User: A glutamate on one helix of my target, a calcium-binding protein from a Betaproteobacteria bacterium, meets both a leucine and an arginine of my nanobody.

Target: MQGLLEEMQQCKSVKACIDFALTDAYGEYEHASAWLTCIETMFGRFDRVRLMGEQVALQGFNLENELTVVVVCRKGKRRACIALDSVEFPDITPIEARWLKAWRKSSRGVA

Starting nanobody: QVQLVETGGGSVQAGDSLTLSCAASERISDFLRLGWYRQVPGKEREPVAALRVLYGKTNYADSVEGRFTISRDNAKNTMYLRMSSLKPEDTAVYYCAARKPVRGPYAKIYWGQGTQVTVSS

Modelled complex:
Amino acid sequence: MQGLLEEMQQCKSVKACIDFALTDAYGEYEHASAWLTCIETMFGRFDRVRLMGEQVALQGFNLENELTVVVVCRKGKRRACIALDSVEFPDITPIEARWLKAWRKSSRGVA
Amino acid sequence: QVQLVETGGGSVQAGDSLTLSCAASERISDFLRLGWYRQVPGKEREPVAALRVLYGKTNYADSVEGRFTISRDNAKNTMYLRMSSLKPEDTAVYYCAARKPVRGPYAKIYWGQGTQVTVSS
């Protein structure tokens, strides 16, 4: 349903996004799981992303090794899991950009 | 807790169709993602089909695309996997799965107990 997405859209700063995402999450594995949920919720609307300048089909999101948020991409019959930071989402909104910035800051340990 | 119960498994011949059902104890329109997985003994469980509920988007494994369809009936709190043109390599235990849209570490994947599908040549 829209409840989680609406709550995420109410986060008006990078800090608020991080605090919201990591509520009751302790340690790197819980942080990764928490971020996967938020990223999938907000960025699940996209059908395609850009990877190295090419458009590829977005098929979903996952965790690699339980720690790394990845985007599942397809071009033709080829499927690959690509690090979230390596894809570009076309025409993202300012709120979506804030959430990506929050994820990057949290993942780099600068939260 | 979310409970998921699969039904509809069984033995069929190659080329047959079969529909699996997964009844949920909560409203399936409230989940983030619904899905079907399968596992052959001695191998890792693999994704088969997924439905991103909020956006209505579906995704399938290459091996089943064009033959399998994930769907749902919100009124019955049930998701389905319609399997057609079944092949012996589709033989596996099929699991339904669901992921709730809650923040923090509470967003786990809930699993059913599985239903056996056996396809004879």

What surrounds it?

Advisor: Numbering each chain sequentially, rather than by an antibody scheme, that is target E40, which touches binder L32 and forms a salt bridge with binder R33, both in CDR1. CDR2 lies around target G44 and R45, and CDR3 around target T37. All structures and binding effects here are computed, not measured in a laboratory.

User: What does D30->G in the binder's CDR1 do?

Advisor: The variant is expected to bind about as well as the starting design, which remains the current lead. Aspartate and glycine both only graze target M1, though binder L54 loses contact with target Q2.

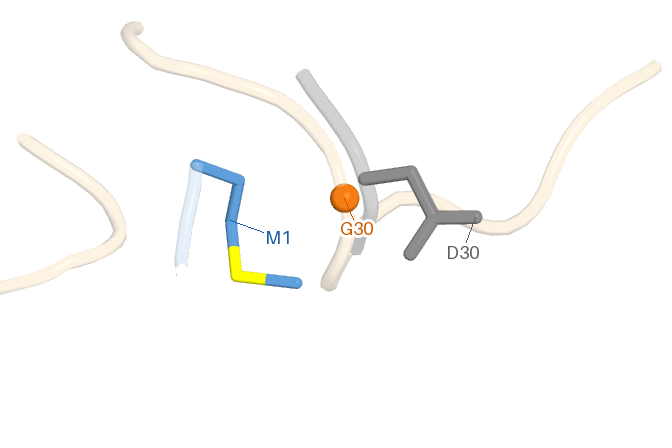
D30->G beside target M1, with the old side chain in gray, the new in orange and target residues in blue. These views use one predicted model apiece and draw its polar contacts as dashes; some don't hold up in repeat predictions, and the text doesn't count them.

User: And V102->R, in CDR3?

Advisor: It is expected to be a weaker binder. Valine only brushes target L4 and T37, and with arginine the complex cannot be placed reliably, so the contacts leave the cause open.

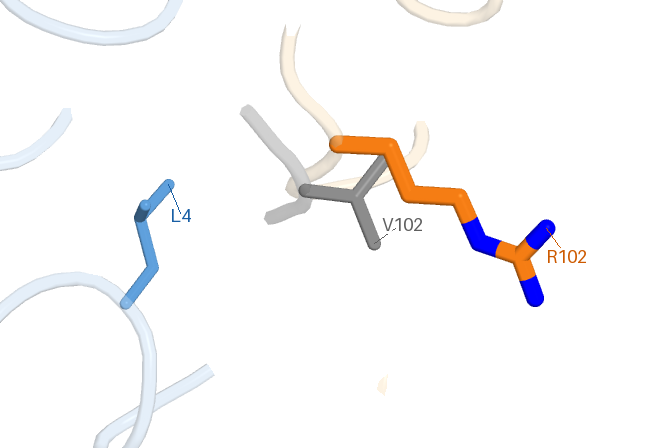
V102->R near target L4.

User: What about R52->G + P101->N?

Advisor: Predicted binding is about level, so neither is kept. In CDR2, glycine gives up arginine's hydrogen bond to the target G44 backbone, and in CDR3, asparagine loosens proline's contact with target L4. Binder K57 gains hydrogen bonds to the backbone of target G44 and F46, which may compensate.

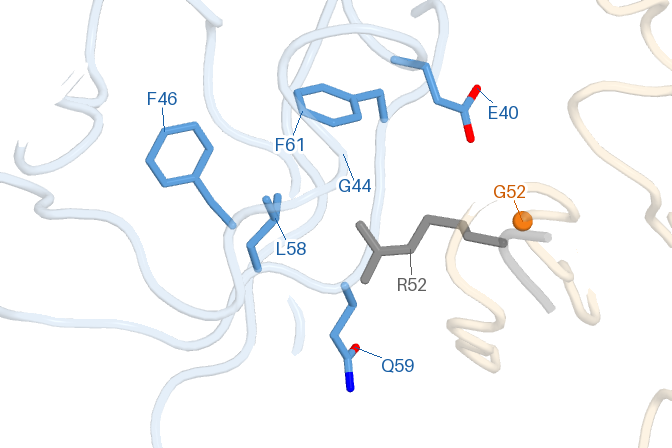
R52->G with target E40, G44, F46, L58, Q59 and F61.

User: How does R103->L in CDR3 fare?

Advisor: This variant is expected to be a stronger binder and becomes the current lead. Arginine rests against target F20 and T23, whereas leucine settles among target L4, F20, A21, A34, T37 and C38. Covering that largely nonpolar patch probably outweighs the contacts that binder P105 loses with target D24, A25 and E30.

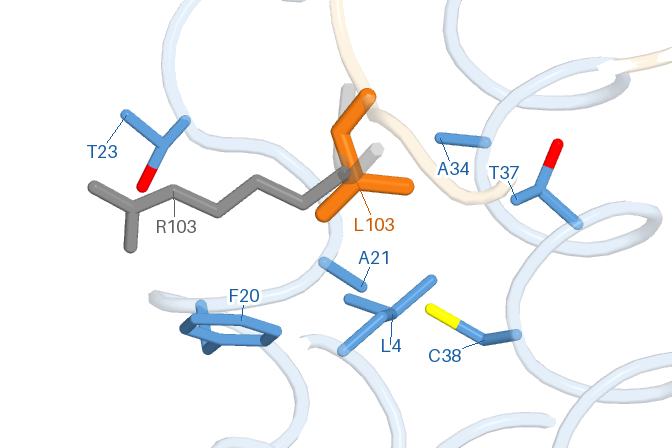
R103->L with target L4, F20, A21, T23, A34, T37 and C38.

User: And Y106->F, in the same loop?

Advisor: No real change is expected, and tyrosine stays. Neither ring holds a lasting contact with the target in this design.

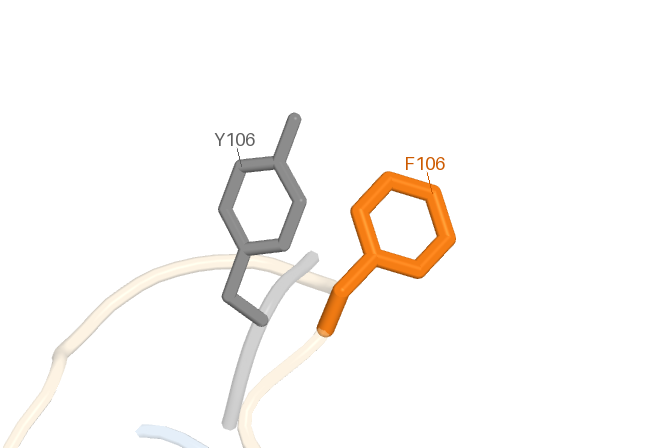
Y106->F, with the old binder laid onto the new pose.

User: What happens with L32->R?

Advisor: A far weaker binder is expected. Leucine lies against target E40 and T41, while the arginine variant has no dependable modelled position. A nearby glutamate might seem to invite a positive charge, but this spot may suit a compact nonpolar group better.

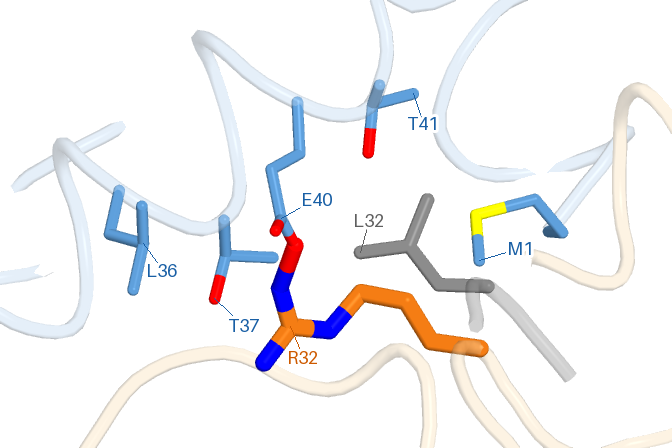
L32->R with target M1, L36, T37, E40 and T41.

User: And Y55->T, in CDR2?

Advisor: It is expected to be a much weaker binder. Tyrosine hydrogen-bonds to the target T41 backbone and leans on target G44 and R45. With threonine the binding arrangement is uncertain; its short side chain probably cannot span that surface.

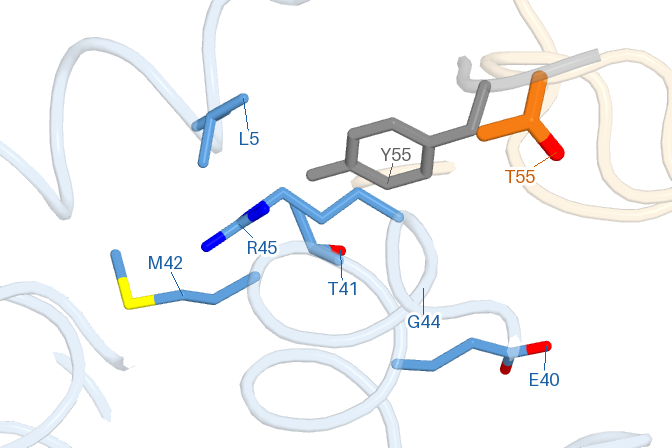
Y55->T with target L5, T41, G44 and R45.

User: What does L32->I do?

Advisor: The expectation is a weaker binder. Isoleucine still meets target E40 and T41, but neighboring binder R33 no longer nestles against that glutamate. Branching closer to the backbone may disturb the local fit.

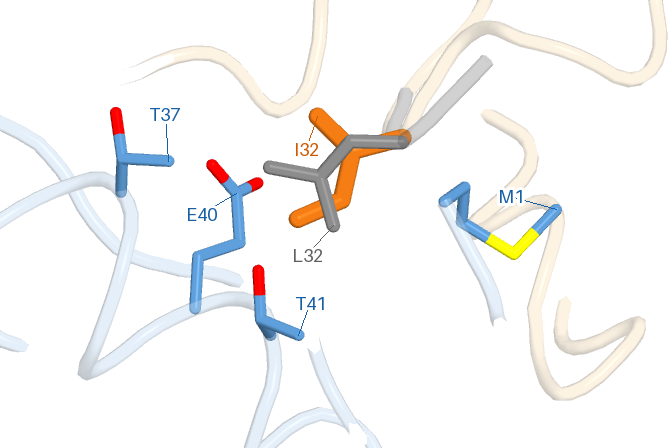
L32->I with target M1, T37, E40 and T41.

User: How about Y55->W?

Advisor: It is expected to be a stronger binder, and W55 joins L103 in the current lead. Tryptophan keeps the hydrogen bond to the target T41 backbone and the contacts with target G44 and R45, and also reaches target L5. The larger ring plausibly buries more nonpolar surface while still offering a hydrogen-bond donor.

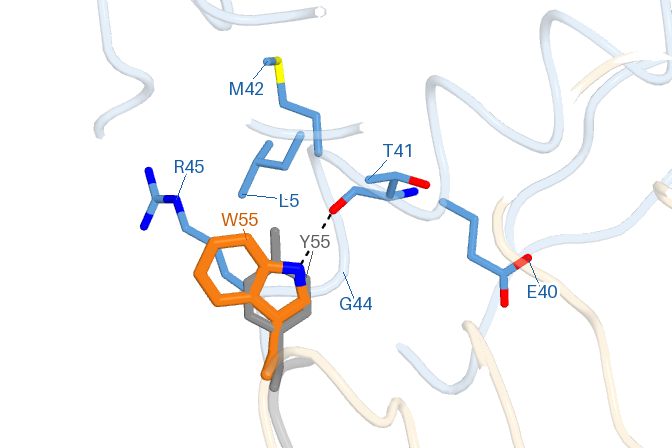
Y55->W with target L5, T41, G44 and R45.

User: What does Y106->F do on this background?

Advisor: Binding is expected to stay about the same, so it is not adopted. Neither ring engages the target steadily, and binder N59 loses a hydrogen bond to the target Q59 backbone at no evident cost.

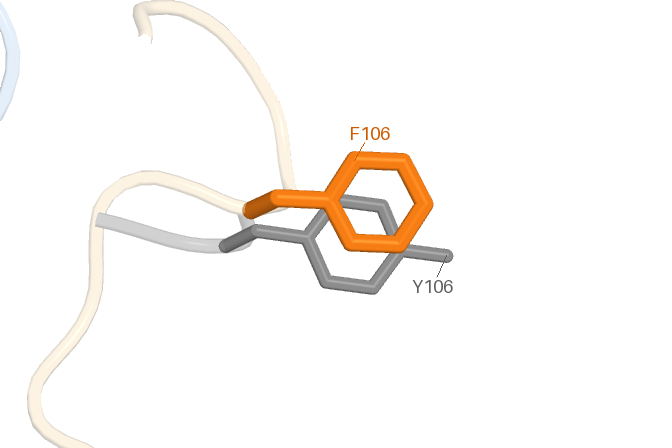
Y106->F in the binder.

User: And S29->D + Y106->F?

Advisor: A comparable binder is expected, leaving the current lead unchanged. In CDR1, serine and aspartate alike only skim target M1. Binder position 106 stays uninvolved, and binder N59 loses the same hydrogen bond.

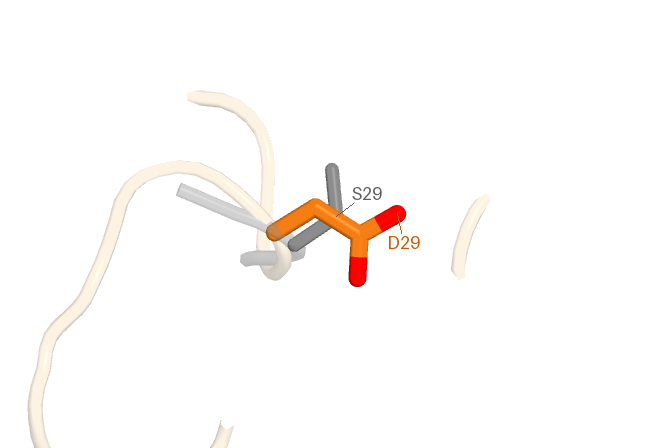
S29->D in the binder.

User: What about L103->R + P105->A?

Advisor: This variant is expected to be a far stronger binder and becomes the current lead. Binder position 103 leaves the nonpolar patch: the restored arginine forms a salt bridge with target E30, lies against target Y26 and hydrogen-bonds to the target D24 backbone. Where proline has no stable contact, A105 fits against target A34 and T37, and its backbone hydrogen-bonds to that threonine. Binder Y106 now reaches target E30, while binder L32 leaves target E40 and T41.

Arginine has different partners in the starting design, so removing the rigid proline may let CDR3 settle differently. That is an inference, since the substitutions arrive together.

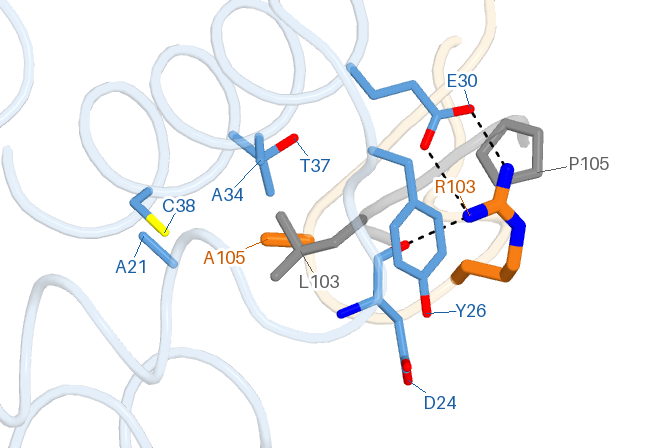
L103->R + P105->A with target D24, Y26, E30, A34 and T37, the old binder laid onto the new pose.

User: How does Y106->N fare?

Advisor: A much weaker binder is expected. Tyrosine now rests on target E30 and S33, and asparagine holds neither. Binder R99 also loses its hydrogen bonding to target S33, as does binder R103 to target D24, suggesting that the ring supports the surrounding loop.

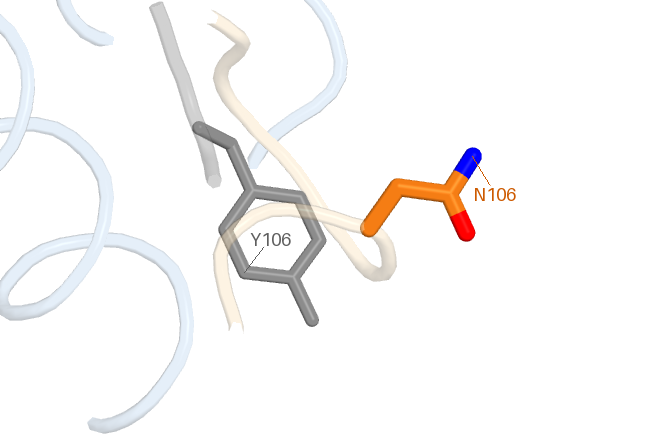
Y106->N, with the old binder laid onto the new pose.

User: And L32->Y + R103->Q?

Advisor: The pair is expected to make a far weaker binder. Tyrosine keeps leucine's contacts with target M1 and T37, adds target E40 and hydrogen-bonds to T37. Glutamine merely touches target D24, giving up arginine's hydrogen bond there, its salt bridge and its contact with target Y26. Losing the charge pair could matter, but other substitutions at binder position 32 also fare poorly, so the blame cannot be divided.

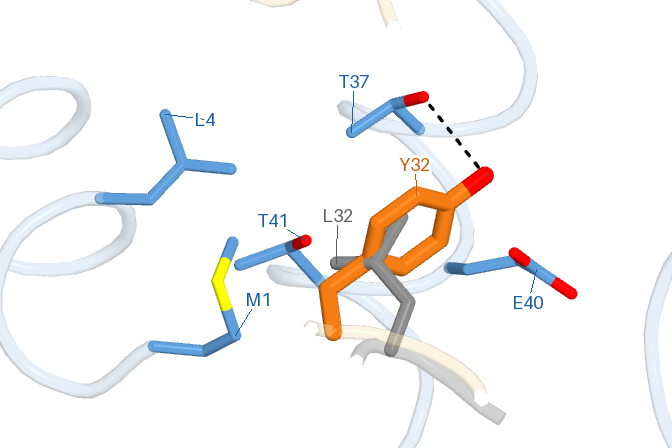
L32->Y with target M1, L4, T37, E40 and T41.

User: What do S29->L + F31->I do in CDR1?

Advisor: Expected binding hardly moves, and neither is carried forward. Binder position 29 hydrogen-bonds to target M1 backbone to backbone, which leucine can do as well as serine. At binder position 31, either side chain only brushes that methionine.

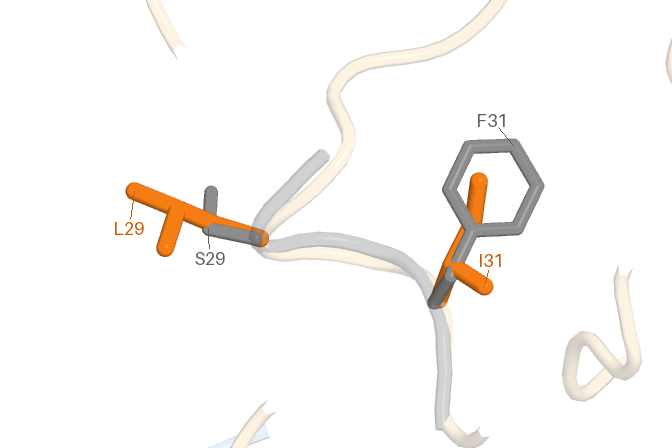
S29->L + F31->I in the binder.

User: And Y106->L?

Advisor: It is expected to be a far weaker binder. Leucine keeps the contact with target E30 but not S33, and binder R103 slips off target Y26. Nonpolar bulk alone apparently cannot replace the broad, flat tyrosine.

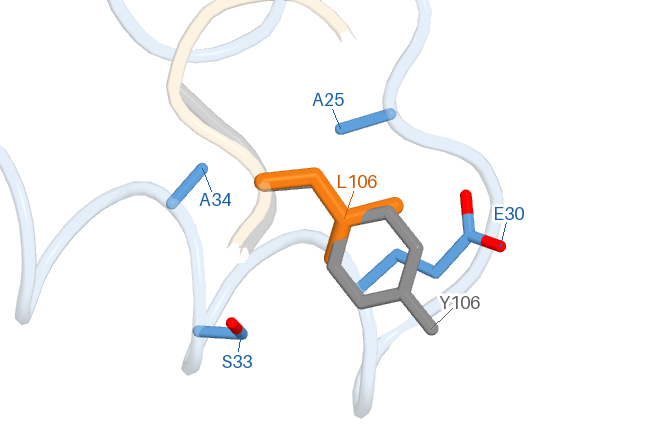
Y106->L with target A25, E30, S33 and A34.

User: What about R99->L, in CDR3?

Advisor: It is expected to bind about equally well, so arginine stays. Arginine hydrogen-bonds to target S33 and T37, touches target L36 and forms a salt bridge with target E40, and leucine retains none of this. New contacts may compensate: binder L32 and R52 meet target E40, and binder D62 pairs with target R79. A well-connected residue is not necessarily indispensable.

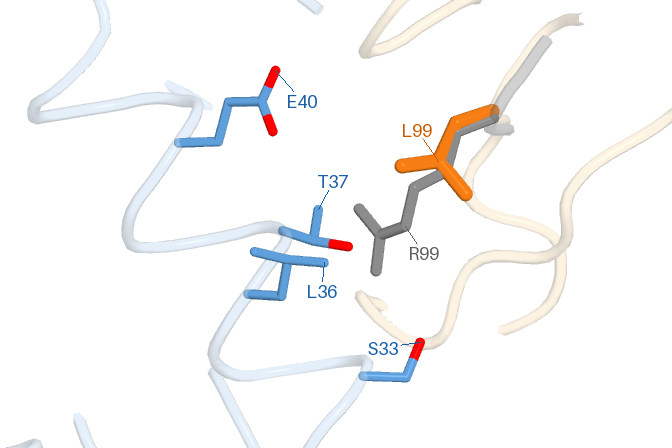
R99->L with target S33, L36, T37 and E40.

User: And F31->D?

Advisor: A far weaker binder is expected. Phenylalanine has only a glancing contact with target M1, and the aspartate variant yields no trustworthy arrangement, so contacts do not explain the drop. Since isoleucine is tolerated here, a nonpolar residue may help shape CDR1.

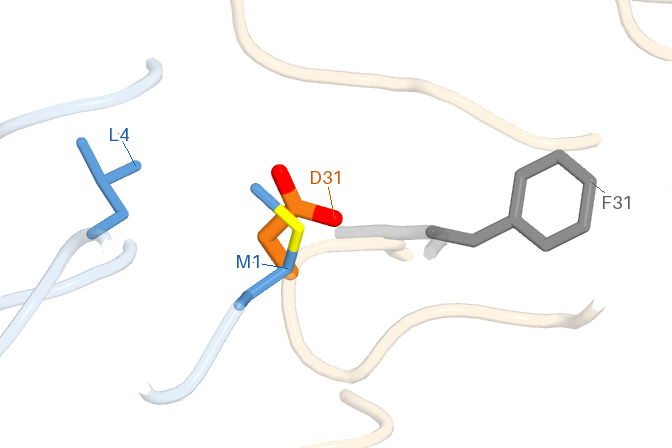
F31->D with target M1 and L4, the variant laid onto the earlier design's pose.

User: Which design comes out best overall?

Advisor: The one carrying Y55->W + P105->A, with position 103 back to arginine: QVQLVETGGGSVQAGDSLTLSCAASERISDFLRLGWYRQVPGKEREPVAALRVLWGKTNYADSVEGRFTISRDNAKNTMYLRMSSLKPEDTAVYYCAARKPVRGAYAKIYWGQGTQVTVSS

It is expected to be a far stronger binder than the starting design, and its interface is predicted with confidence.

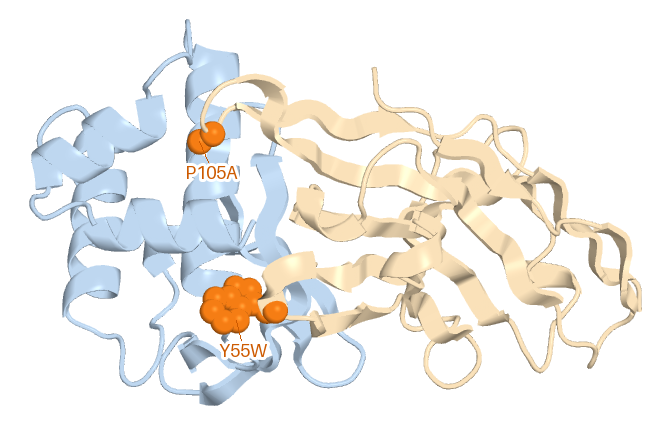
The final complex, with the target in pale blue, the binder in pale orange and side chains that differ from the start as orange spheres.

User: What does this target want from a binder?

Advisor: In CDR2, the predictions favor a large aromatic hydrogen-bond donor, W55, against target L5, T41, G44 and R45. In CDR3 they favor a combination: positive R103 at target E30, small A105 against target A34 and T37, and the Y106 ring over target E30 and S33. In CDR1 they prefer leucine at 32 and a nonpolar residue at 31. Salt bridges from binder R33 to target E40, binder K57 to target D47, and framework D62 and E65 to target R74 complete the modelled interface, though no substitution probes them directly.

Binder positions 29, 30 and 99 appear tolerant. The predictions argue against aspartate at 31, arginine at 32 or 102, isoleucine at 32, a short side chain at 55, and trading the ring at 106 for something smaller once it reaches the target.